# Designing a nanobody against an anti-sigma factor antagonist

Our target is an anti-sigma factor antagonist from Actinoplanes.

Target sequence: MTTAPQWSAHVTEEGDTNTVALTGELDLLVADELTQLLITRLDRPGTVRVIADLTAVTFLDSAALGSLIVAYRHAQETGERFTLANPTRPVRRILDISGVYDILTDAA

Starting nanobody, numbered sequentially along the chain: DVQLQESGGGLVQAGGSLRLSCAASGSLLGFFQVGWWRQAPGKEREFVARIVIIGLTVLADSVKGRFTISIDSAENTLALQMNRLKPEDTAVYYCFAASEDEYWGQGTQVTVSS

In silico complex, binder last:
Amino acid sequence: MTTAPQWSAHVTEEGDTNTVALTGELDLLVADELTQLLITRLDRPGTVRVIADLTAVTFLDSAALGSLIVAYRHAQETGERFTLANPTRPVRRILDISGVYDILTDAA
Amino acid sequence: DVQLQESGGGLVQAGGSLRLSCAASGSLLGFFQVGWWRQAPGKEREFVARIVIIGLTVLADSVKGRFTISIDSAENTLALQMNRLKPEDTAVYYCFAASEDEYWGQGTQVTVSS
């Protein structure tokens, strides 16, 4: 019997930009692993930008949002950029009610 | 049902300071965000400052360097410290909190004379 994973990540590296394509449900159970993944990409030598692609993310709770905020703050401290791309409608709602949509999605 | 009550508004000369407070009937740390908006006569309500509870502070560009937002968890109050006030800061200031629903205070008037 094969159980589908709750979430997955696929990293694409193009020059100084790392895109992390996230899939599935992001919640408390995965928050620590998600944080570690994102920080690892940000700390990779030569990285200037990390993009979390949320196209395939179906759920995001406050714990997983915390992981994204930690990555954002880390990028600010190290002079890098961390942004989100393509939030789904339910994820967009969480970003809106938390007041972080503009900051996390605005590449400028 | 959450109740928000602002205080600390008043009349102040340009260059002066005011500190606004917002008392909440429920724990402020239980929201996703808390913050301040303002509305000048004849204008739309506009964002001033917010705390994203899980760990981020955001200020409108027009108030960066002059305003500071904070939570006093012991008194369960949200504060807005406003320094170097300008006549353009004249507005009714509203406390705001959001979770699944949005909650607004009734507002406190800030008037900055030139």

Every structure and outcome here is a model's prediction, so experiments could tell a different story about binding.

## Round 1: Ile53→Leu

We begin in the binder's CDR2, where Ile53 has no consistent contact with the target. Swapping it for leucine gives a predicted loss. The model can no longer place the binder reliably, which the contacts don't explain, and we keep the starting design.

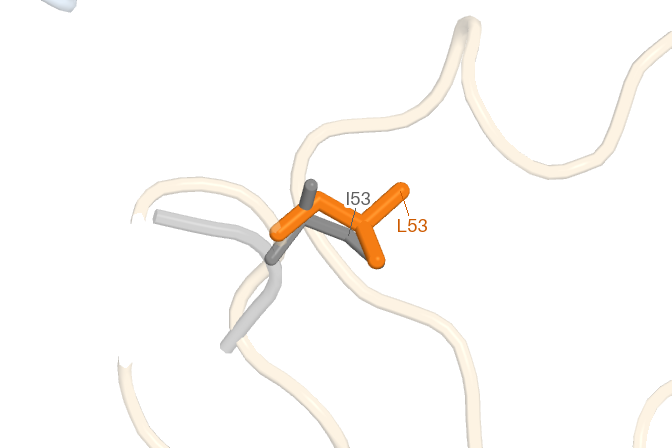
Ile53→Leu, with no target residue near enough to draw; close-ups show old side chains in gray, new ones in orange and target residues in blue. Dashes in these pictures mark polar contacts in a single prediction; the text counts only contacts that most of the models share.

## Round 2: Phe32→Ile + Ile54→Ser + Val58→Pro

Phe32, in CDR1, rests on the target's Ile97 and Ser98. In CDR2, Ile54 meets target Leu65, Gly66 and Ile69, and Val58 meets Ile103. Together, the swaps bring a large predicted loss, with no dependable binding pose. Polar serine may give up hydrophobic contact, and proline may strain the backbone, but we can't separate their effects.

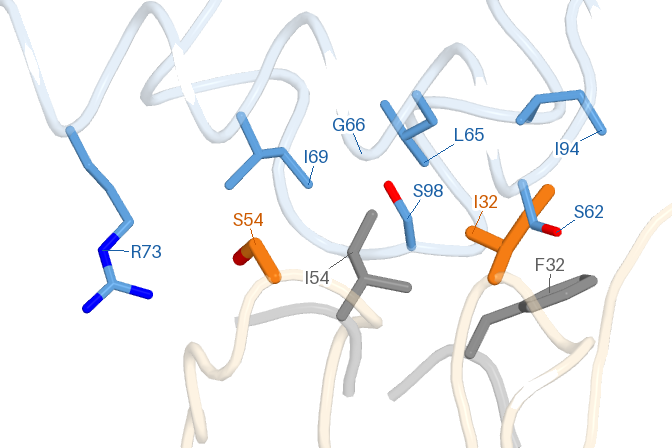
Phe32→Ile and Ile54→Ser, near target Leu65, Ile69, Ile94 and Ser98.

## Round 3: Val52→Ala

The binder's Val52, also in CDR2, sits against target Ser98 and Val100. With alanine, the predicted effect is negative and the pose becomes uncertain. Removing two methyl groups probably leaves a gap.

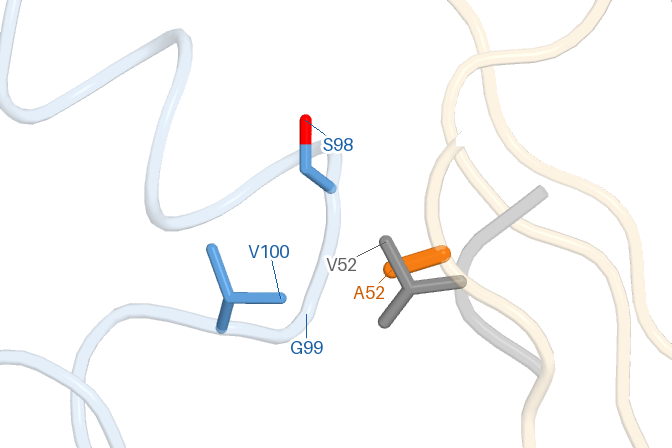
Val52→Ala, beside target Ser98, Gly99 and Val100.

## Round 4: Val52→Ile

Now take the same valine, against target Ser98 and Val100, and add one carbon. The result is a predicted loss, and the binder finds no settled position. Since smaller and larger both fail to help, the space seems closely fitted to valine.

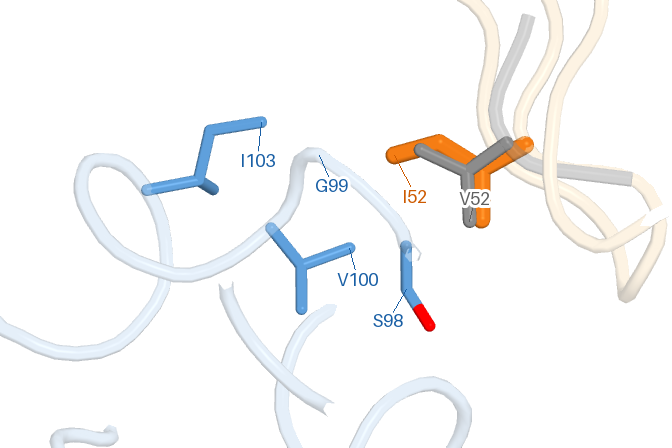
Val52→Ile, near target Ser98, Gly99, Val100 and Ile103.

## Round 5: Phe32→Glu + Arg50→Trp + Leu56→Phe

Phe32 covers target Ile97 and Ser98. In CDR2, Arg50 lies against target Gly99 and hydrogen-bonds to its backbone, while Leu56 touches Tyr72. The predicted effect is negative, and the docking is unreliable. Putting charge beside Ile97 or giving up the arginine's bond could each be responsible.

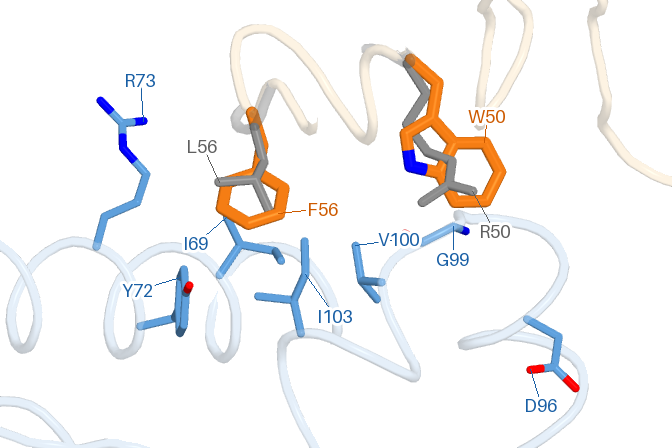
Leu56→Phe and Arg50→Trp, overlaid on the earlier pose, near target Tyr72, Arg73 and Gly99.

## Round 6: Ser99→Asp

Over in CDR3, the binder's Ser99 only grazes target Ile97. Aspartate makes essentially no predicted difference, so we keep serine. The new side chain is just as marginal, which probably explains why its charge matters so little.

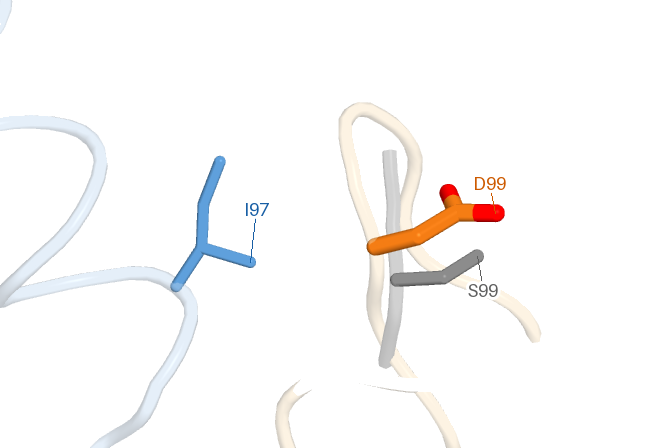
Ser99→Asp, beside target Ile97.

## Round 7: Gln33→Gly

Gln33, in CDR1, hydrogen-bonds to the backbone of target Ile97 and nestles against that residue and Ser98. Glycine produces a predicted loss. The pose is now in doubt, plausibly because one side chain supplied both a polar anchor and close packing.

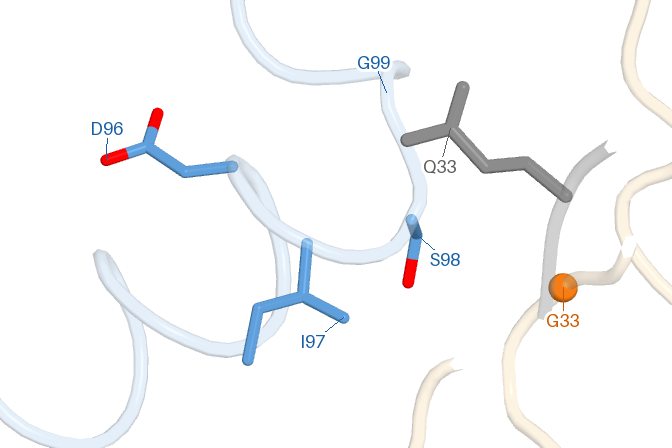
Gln33→Gly, near target Asp96, Ile97, Ser98 and Gly99.

## Round 8: Phe32→Met

Here we change only Phe32, the ring on target Ile97 and Ser98. We get a predicted gain, and this becomes the current lead.

Methionine keeps both partners, and its flexible chain may fit them better than a rigid ring. Nearby, Gln33 trades its packing against Ile97 for a hydrogen bond to the backbone of target Asp96. Binder Leu56 reaches target Arg73, while Ile54 leaves Gly66.

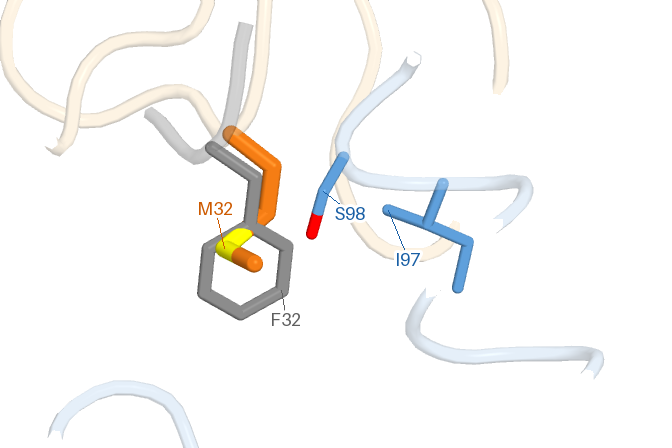
Phe32→Met, against target Ile97 and Ser98.

## Round 9: Val52→Arg

Back to Val52, next to target Ser98 and Val100. The predicted loss with arginine is large, and no trustworthy pose emerges. A long, charged side chain probably cannot fit a snug, largely nonpolar spot.

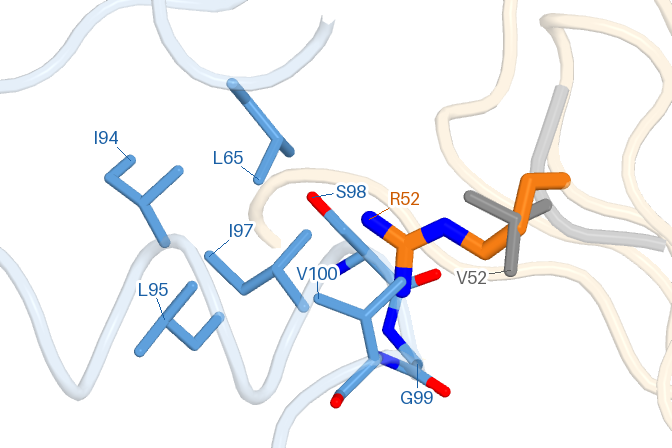
Val52→Arg, overlaid on the earlier pose, near target Leu65, Ile94, Ser98 and Val100.

## Round 10: Gly55→Asn + Leu56→Trp + Ala98→Val

The backbone of Gly55 hydrogen-bonds to target Arg73, Leu56 touches target Tyr72, Arg73 and Ile103, and CDR3's Ala98 brushes Ile97. This combination comes out as a predicted loss.

Yet Trp56 adds target Ile69 and Val100, Val98 settles against Ile97, and Ile53 reaches Ser62, Leu65 and Ile69. On the other side of the ledger, Asn55 makes no lasting contact, Gln33 loses its bond to Asp96, and Ile54 leaves Leu65. The lost hydrogen bonds may outweigh the added packing, though no single swap can be blamed.

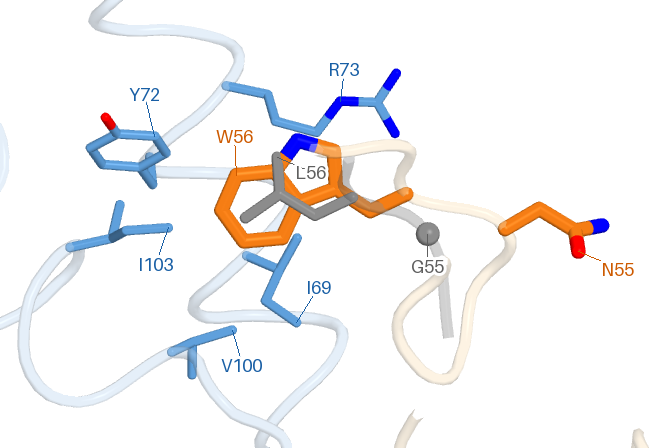
Leu56→Trp and Gly55→Asn, near target Ile69, Tyr72, Arg73, Val100 and Ile103.

## Round 11: Gly55→Tyr

What about changing only Gly55, with its backbone bond to target Arg73? The predicted effect is about neutral, and glycine stays.

Tyrosine preserves that bond and lies against target Gly66 and Ile69. Binder Met32 and Ile53 pick up Ser62, and Ile53 also reaches Leu65. But Ile54 lets go of Leu65 and Ile69, and Gln33 loses Asp96, so the changes may simply cancel.

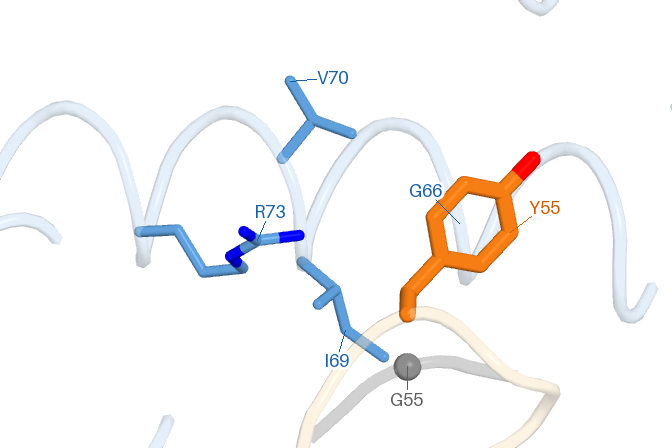
Gly55→Tyr, near target Gly66, Ile69, Val70 and Arg73.

## Round 12: Ile53→Leu + Leu56→Trp + Thr57→Pro

All three swaps are in CDR2. Neither Ile53 nor Thr57 consistently touches the target, while Leu56 meets target Tyr72, Arg73 and Ile103. The predicted effect is positive, so all three join the current lead.

Leu53 now rests on target Leu65 and Ile69, and Trp56 extends to Ile69 and Val100. Pro57 stays clear of the target but may stiffen the loop. Met32 gains Ser62, while Gln33 loses Asp96, Val52 loses Ser98 and Ile54 loses Leu65.

Remember that Leu53 alone was a predicted loss, and Trp56 was part of another. Context seems to matter, and the credit belongs to the combination.

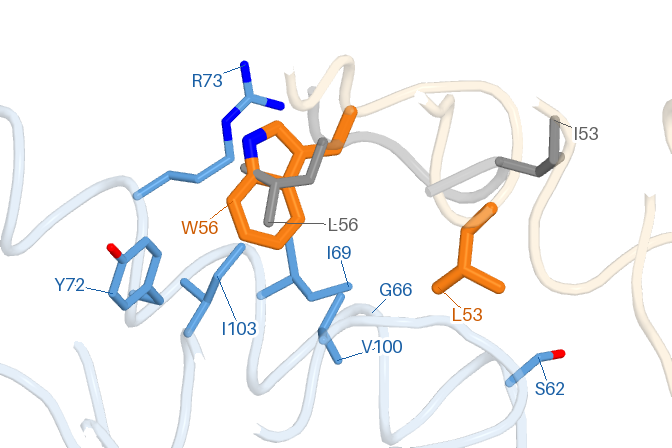
Leu56→Trp and Ile53→Leu, near target Ile69, Tyr72, Arg73, Val100 and Ile103.

## Round 13: Arg50→Pro

Arg50 still lies against target Gly99, bonded to its backbone. Proline causes a large predicted loss and leaves the binder's placement unresolved. It cannot donate that hydrogen bond, and it may also distort the binder's strand.

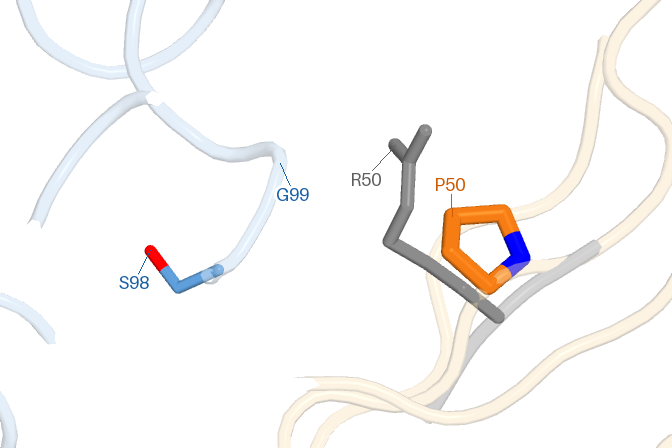
Arg50→Pro, overlaid on the earlier pose, beside target Ser98 and Gly99.

## Round 14: Ser99→Gly

We return to the binder's Ser99, at the fringe of target Ile97. Predicted binding is practically unchanged, so the current lead stands. Glycine skims the same residue, suggesting again that this side chain contributes little.

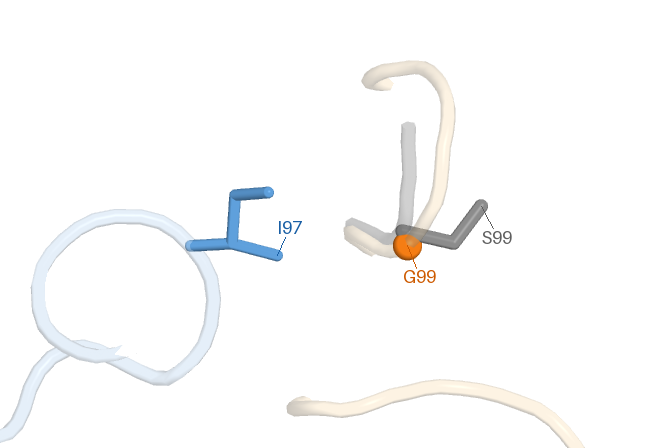
Ser99→Gly, beside target Ile97.

## Round 15: Gly55→Pro

In the current lead, Gly55 makes only light contact with target Arg73. With proline, the predicted effect is strongly negative, and even that contact fades. Tyrosine was tolerated earlier, so proline's constrained backbone is a likelier cause than its size.

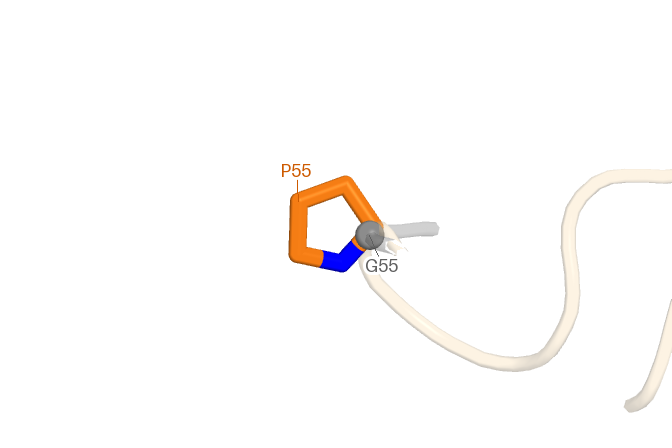
Gly55→Pro, with no target residue near enough to draw.

## Round 16: Val52→Asn

Val52 now leans on target Val100 alone. Asparagine leads to a large predicted loss, with the pose again undetermined. It is close to valine in size, so the likely trouble is a polar amide against a hydrophobic partner.

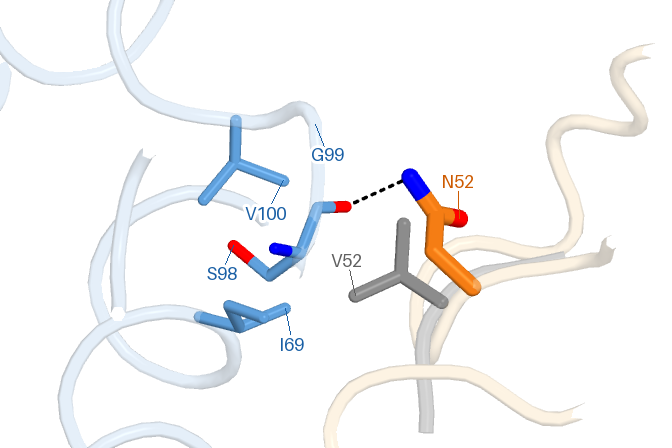
Val52→Asn, near target Ile69, Ser98, Gly99 and Val100.

## Round 17: Met32→Ile

Met32 touches target Ser62, Ile97 and Ser98. Isoleucine delivers a predicted gain and is carried forward.

It exchanges Ser62 for hydrophobic Ile94, where a compact, branched side chain may fit better. Elsewhere, Trp56 reaches target Leu104, the binder's Glu100 regains the salt bridge to Arg93 seen in the starting design, and Val58 leaves Ile103. Ile32 also appeared in round 2, which hints that its companions caused that loss, although the background differed.

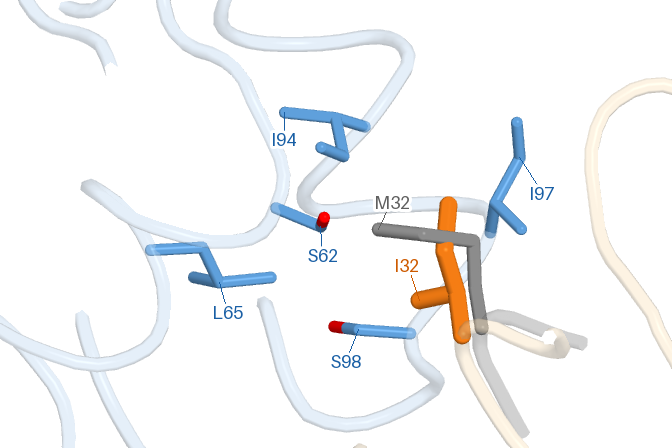
Met32→Ile, near target Ser62, Leu65, Ile94, Ile97 and Ser98.

## What this target wants

The best design is the one from round 17, carrying Phe32→Ile + Ile53→Leu + Leu56→Trp + Thr57→Pro. It shows a large predicted gain over the start, and its interface is modelled with confidence.

Final nanobody: DVQLQESGGGLVQAGGSLRLSCAASGSLLGFIQVGWWRQAPGKEREFVARIVLIGWPVLADSVKGRFTISIDSAENTLALQMNRLKPEDTAVYYCFAASEDEYWGQGTQVTVSS

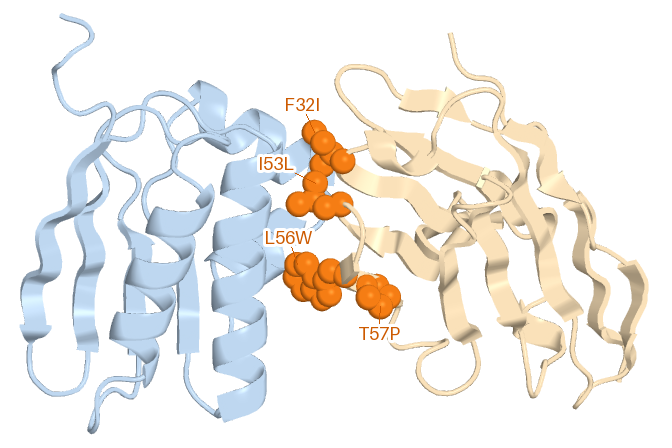
The final complex, with the target in pale blue, the binder in pale orange and side chains that differ from the start as orange spheres.

The predictions favor well-fitted hydrophobic side chains against this mostly helical surface. At binder position 32, that means an aliphatic residue, best of those tried being isoleucine, against target Ile94, Ile97 and Ser98. At 52, it means valine, against target Val100. Leu53 covers target Leu65 and Ile69, and the broad ring of Trp56 spans Ile69, Tyr72, Arg73, Val100, Ile103 and Leu104. Those two are favored as a set with Pro57.

The predictions also favor keeping the polar anchors: binder Gln33 and Arg50 bonded to the backbones of target Ile97 and Gly99, and the backbone of Gly55 bonded to Arg73. Binder Glu100 pairs with target Arg93, though no swap tests its worth.

They argue against changing size or polarity at binder position 52, removing the side chain at 33, or placing proline at 50 or 55. And extra contact alone is not enough, since in these models a side chain that touches more of the target can displace its neighbors and gain nothing.